Nanobody variants against the ribosome-binding factor RbfA

The nanobody covers a largely helical surface of the 30S ribosome-binding factor RbfA from Aquificota. A glutamate-bearing helix and the loop after it form one side, a helix presenting lysine and tyrosines forms the other, and hydrophobic residues lie between them.

Target: MARRSHKSEKVNEAIKRALSEIFLEELPPEAGNMITVLRVDTAKDLSKAEVYISSLKDTEKIVEELNQKSGYIRYLLGQKIKIRKLPELHFIHVPELPL

Starting nanobody: AVQLQASGGGFVQPGGSLRLSCAASGFTVSSYAMGWFRQAPGKEREFVSAISLVTGITYYADSVKGRFTISRDNSKNTVYLQMNSLRAEDTATYYCARSKIGKRLGPNLRDRVDVWGQGTQVTVSS

All structures and shifts in binding here are computed, and none has been checked by experiment. Numbering is sequential along each chain and follows no antibody scheme. Each design is compared with the parent, the best so far, and every change is in the binder.

1. L53A shortens a CDR2 leucine that rests against target Tyr72 and has a backbone hydrogen bond with Glu26. The design ranks better and becomes the parent. Ala53 trades those contacts for a backbone hydrogen bond with target Lys69, perhaps because a smaller side chain lets the loop settle against that helix.

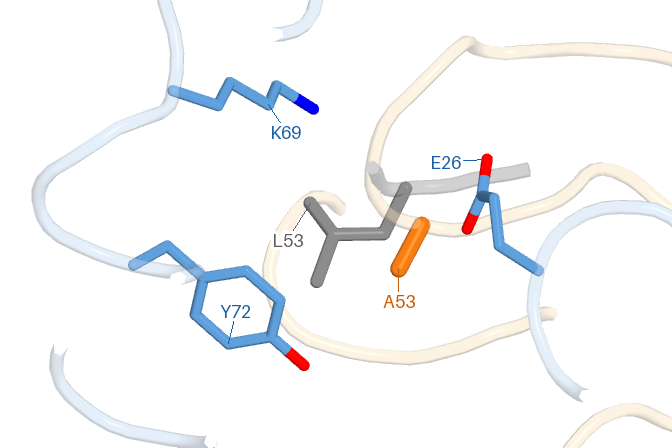
L53A near Glu26, Lys69 and Tyr72, with the old side chain gray, the new one orange and target residues blue. Dashes in these pictures mark polar contacts in a single prediction; the discussion ignores those that don't recur across predictions.

2. V54Y and I57M alter CDR2, where Val54 sits among target Glu26, Lys69, Tyr72 and Ile73, and Ile57 touches target Leu27. The predicted loss is large, so the parent stays. No reliable binding mode emerges. Tyrosine may be too bulky for the valine's place, though the methionine could also be responsible.

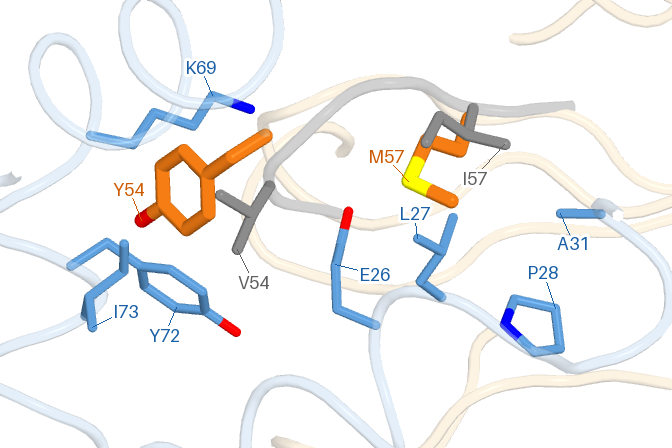
V54Y and I57M laid onto the parent's pose, with target Glu26, Leu27, Lys69 and Tyr72.

3. S52G removes a CDR2 side chain that touches target Glu26 and hydrogen-bonds to it. This ranks far worse, and the complex cannot be modelled with confidence. Losing the hydroxyl, loosening the loop, or both could explain it.

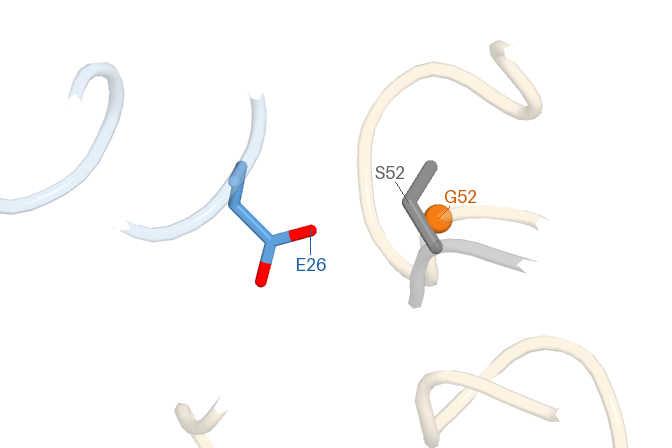
S52G beside target Glu26.

4. V54E puts a carboxylate where valine meets target Glu26, Lys69, Tyr72 and Ile73. A large predicted loss follows, with no dependable pose. A partly buried negative charge beside Glu26 probably costs more than Lys69 can repay.

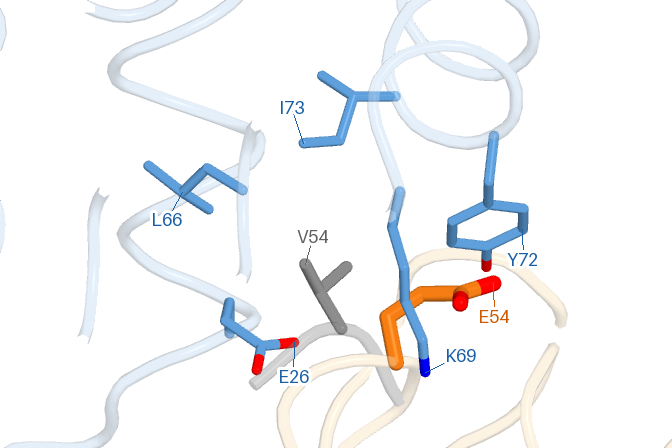
V54E laid onto the parent's pose, among target Glu26, Leu66, Lys69, Tyr72 and Ile73.

5. V54L and T55L replace that same valine and the neighboring threonine, which hydrogen-bonds to target Glu26. The pair ranks far better and is carried forward. Leu54 keeps the valine's packing partners and adds target Phe23 and Leu66, while Leu55 leaves Glu26 for target Leu27 and Glu65. Fuller hydrophobic packing seems to outweigh the hydrogen bonds given up, although neither change can be credited alone.

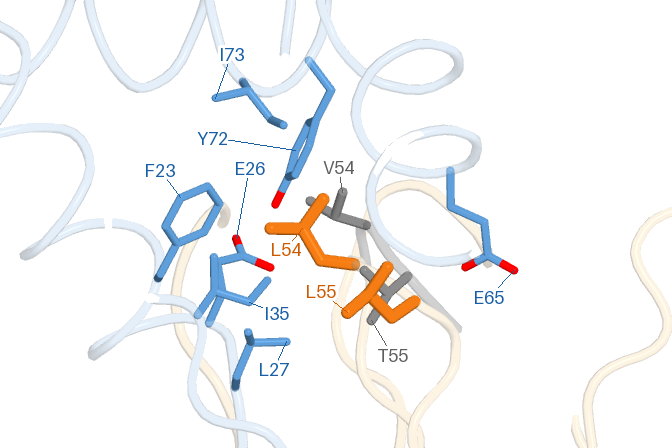
V54L and T55L with target Phe23, Glu26, Leu27, Glu65, Tyr72 and Ile73.

6. R104Q neutralizes a CDR3 arginine that lies against target Glu25 and Glu26 and pairs its backbone with that of Glu25. The design ranks worse. Gln104 keeps a backbone hydrogen bond with Glu25 but loses the packing, suggesting that a long, positive side chain suits this acidic patch.

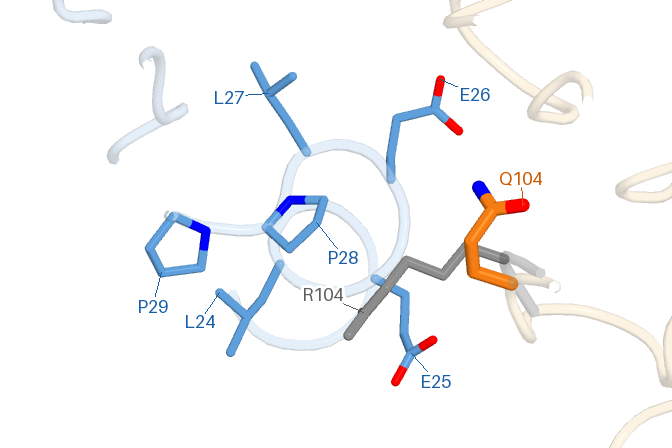
R104Q beside the target stretch from Leu24 to Pro29.

7. S30R and I57T change a CDR1 serine that has a backbone hydrogen bond with target Lys69, and the isoleucine now resting on target Pro28. The result is a predicted loss. Arg30 brings its charge against Lys69, and Thr57 only grazes target Glu26, Leu27 and Ala31. Either repulsion or thinner packing could account for it.

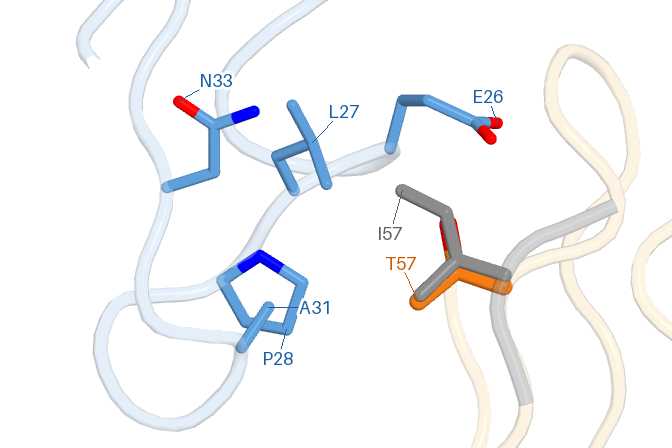
I57T with target Glu26, Leu27, Pro28 and Ala31.

8. Y59I swaps out a CDR2 ring that lies on target Pro28. The ranking is essentially unchanged, and the parent is kept. Ile59 still covers the proline, and binder Ser31 gains contact with target Tyr72, so the ring appears dispensable.

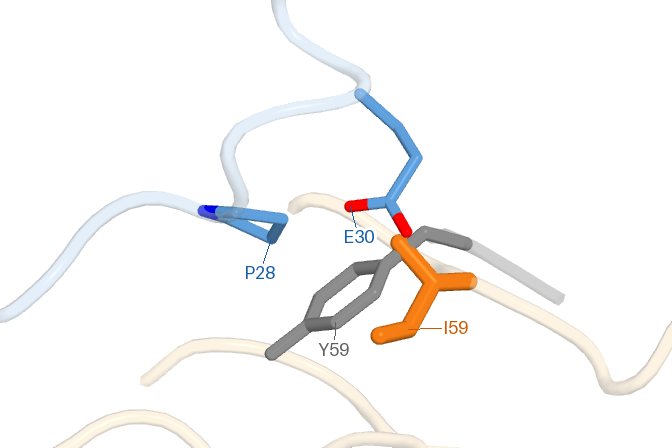
Y59I near target Pro28 and Glu30.

9. G102A and R104G both fall in CDR3, where Gly102 skims target Glu25, Glu26, Tyr72 and Leu76, and Arg104 leans on the two glutamates. Together they rank far worse, leaving the binder's placement uncertain. The earlier glutamine result makes the missing arginine a plausible cause, but the added methyl may contribute.

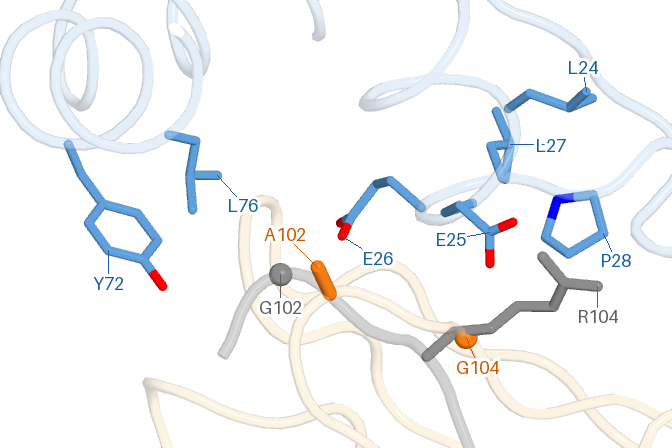
G102A and R104G with target Glu25, Glu26, Tyr72 and Leu76.

10. R112K exchanges a CDR3 arginine salt-bridged to target Glu25. Predicted binding holds about level, and the parent stays. Lys112 makes no persistent target contact, which suggests that this bridge adds little.

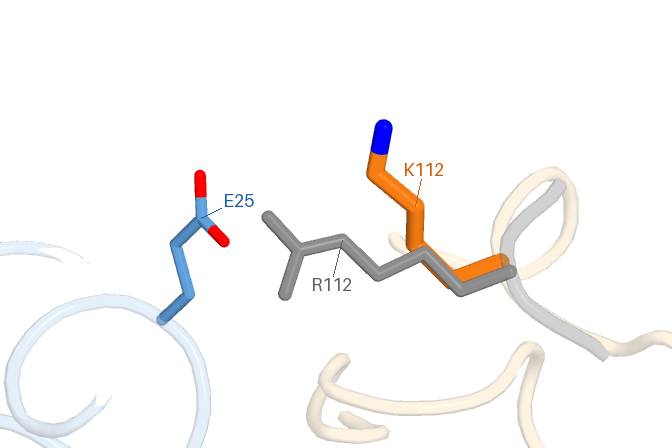
R112K and target Glu25.

11. L55G strips away the side chain touching target Leu27 and Glu65. This brings a large predicted loss. Gly55 retains only a faint contact with Glu65, consistent with the leucine's packing mattering, though glycine may also make CDR2 too flexible.

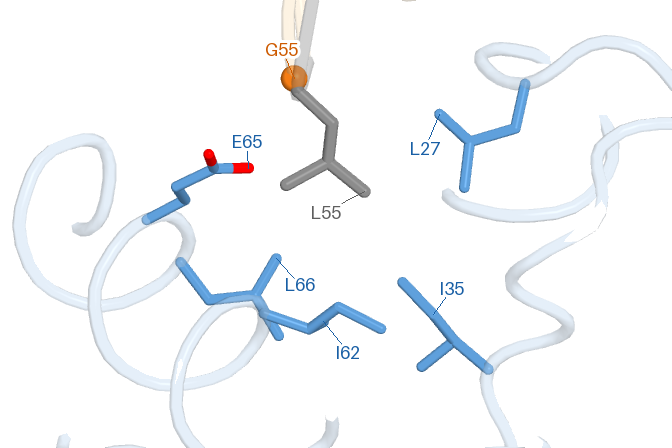
L55G among target Leu27, Ile35, Ile62, Glu65 and Leu66.

12. S30K replaces the serine that shares a backbone hydrogen bond with target Lys69. It ranks worse, and Lys30 finds no lasting partner. As with arginine here, a positive charge near Lys69 is probably unwelcome.

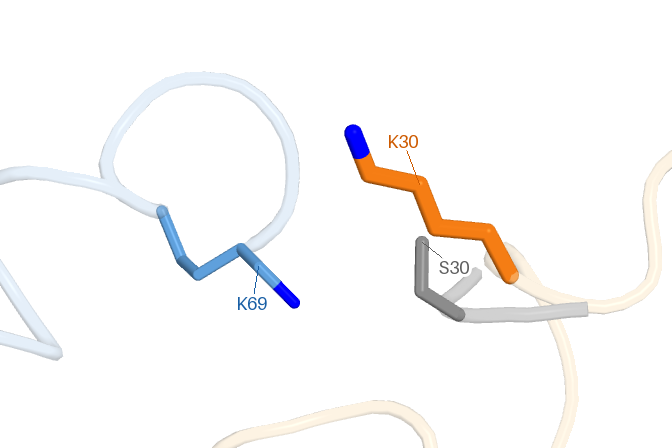
S30K beside target Lys69.

13. S31D and I101L change a CDR1 serine that brushes target Tyr72 and a CDR3 isoleucine seated against the same residue. The design ranks about even with the parent and is not kept. Asp31 makes a backbone hydrogen bond with Tyr72, while Leu101 shifts to target Tyr75 and Leu76. The changes may each be neutral or may offset one another.

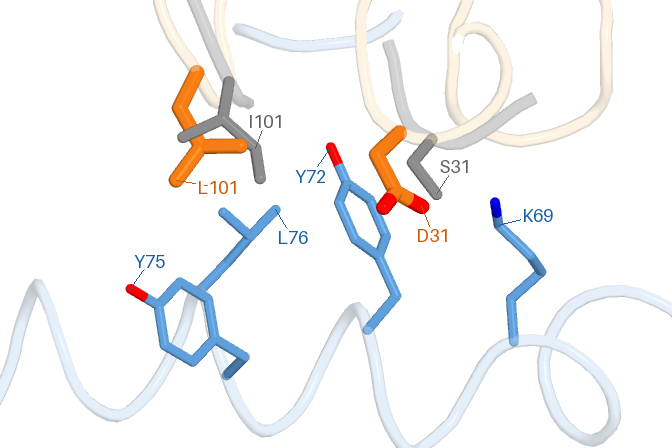
S31D and I101L with target Lys69, Tyr72, Tyr75 and Leu76.

14. S31N puts an amide in place of that serine at the edge of target Tyr72. A predicted gain makes this the new parent. Asn31 lies against Tyr72 and hydrogen-bonds to target Lys69, so its extra reach apparently lets it engage both.

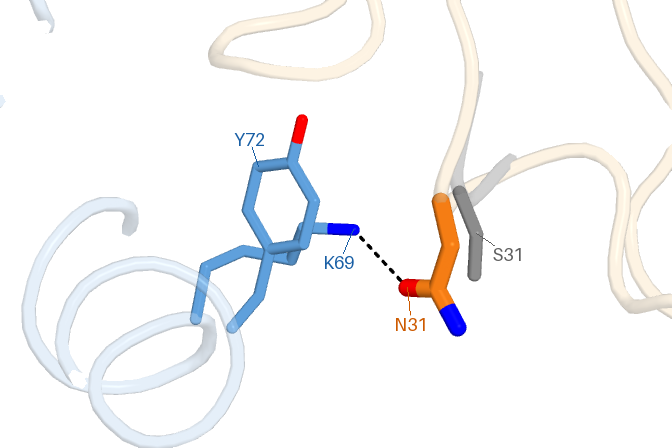
S31N with target Lys69 and Tyr72.

15. I57V trims the isoleucine contacting target Pro28 and Ala31. The ranking hardly moves, and the parent is retained. Val57 keeps both contacts and binder Leu55 picks up target Leu66, so the extra carbon seems unnecessary.

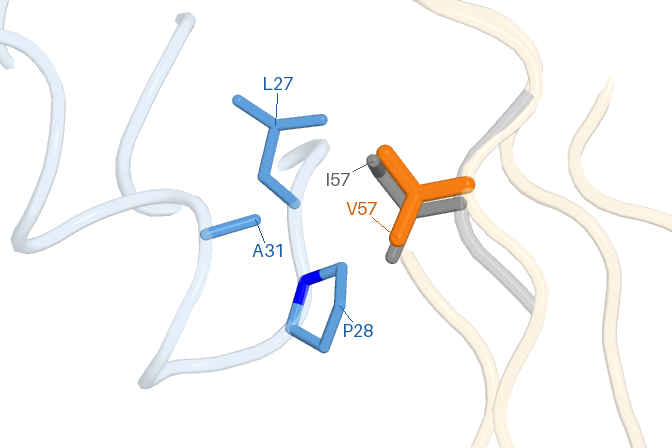
I57V near target Leu27, Pro28 and Ala31.

16. A53K lengthens and charges the alanine, which now touches target Tyr72. The outcome is a predicted loss. Lys53 forms a salt bridge with target Glu26 and backbone hydrogen bonds with Glu26 and Lys69, and binder Ser52 and Leu55 also gain bonds to Glu26. However, binder Asn31, Leu55 and Ile57 lose their contacts with target Lys69, Leu27 and Pro28, respectively. The long side chain seems to reposition the binder at the expense of more useful contacts.

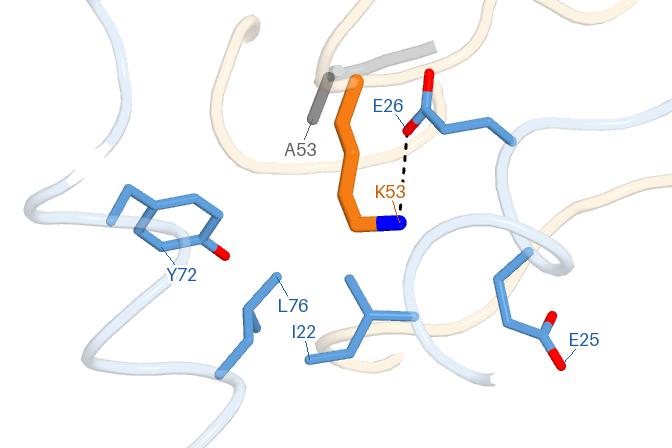
A53K with target Ile22, Glu25, Glu26, Tyr72 and Leu76.

17. G102R adds a long, charged side chain to the glycine lightly touching target Glu25, Glu26, Tyr72 and Leu76. It ranks far worse and yields no trustworthy pose, so contacts cannot explain the result. There may be too little room, or CDR3 may need glycine's backbone freedom.

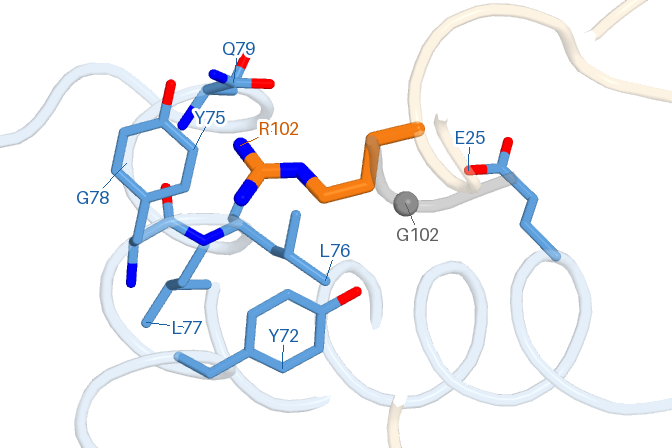
G102R laid onto the parent's pose, near target Glu25, Tyr72, Tyr75 and Leu76.

The best overall is design 14, which carries S31N, L53A, V54L and T55L. It ranks far better than the start, and its interface is predicted with confidence.

Final nanobody: AVQLQASGGGFVQPGGSLRLSCAASGFTVSNYAMGWFRQAPGKEREFVSAISALLGITYYADSVKGRFTISRDNSKNTVYLQMNSLRAEDTATYYCARSKIGKRLGPNLRDRVDVWGQGTQVTVSS

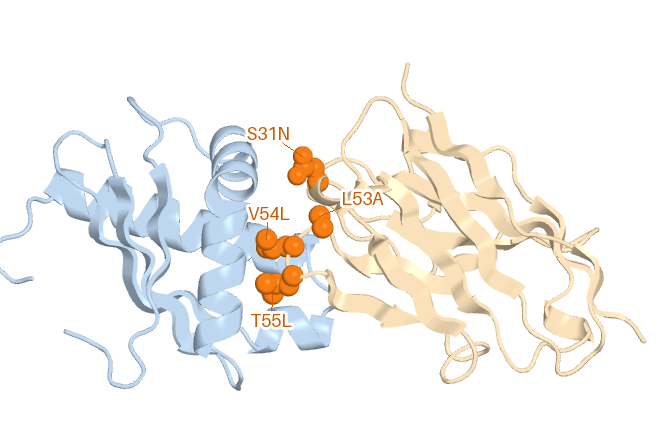
The final complex, with the target pale blue, the binder pale orange and side chains that differ from the start as orange spheres.

Against this surface, the predictions favor an aliphatic center in CDR2. Binder Leu54 fits among target Phe23, Glu26, Lys69, Tyr72 and Ile73, and binder Leu55 lies against target Leu27, Ile62 and Glu65. Beside them, position 53 does best with a small alanine, and 52 prefers serine to glycine. At the edges, the favored binder residues are Asn31, facing target Lys69 and Tyr72, and Arg104, which hydrogen-bonds to the target backbone at Leu24 and Glu25. Binder positions 57, 59 and 101 appear to accept other hydrophobic side chains, and 112 accepts lysine.

The predictions disfavor a positive charge at binder position 30, long side chains at 53, an acid and possibly a large ring at 54, and glycine at 55. Gly102 is probably best left alone. A salt bridge is no guarantee of a predicted gain here, especially when it comes at the cost of packing.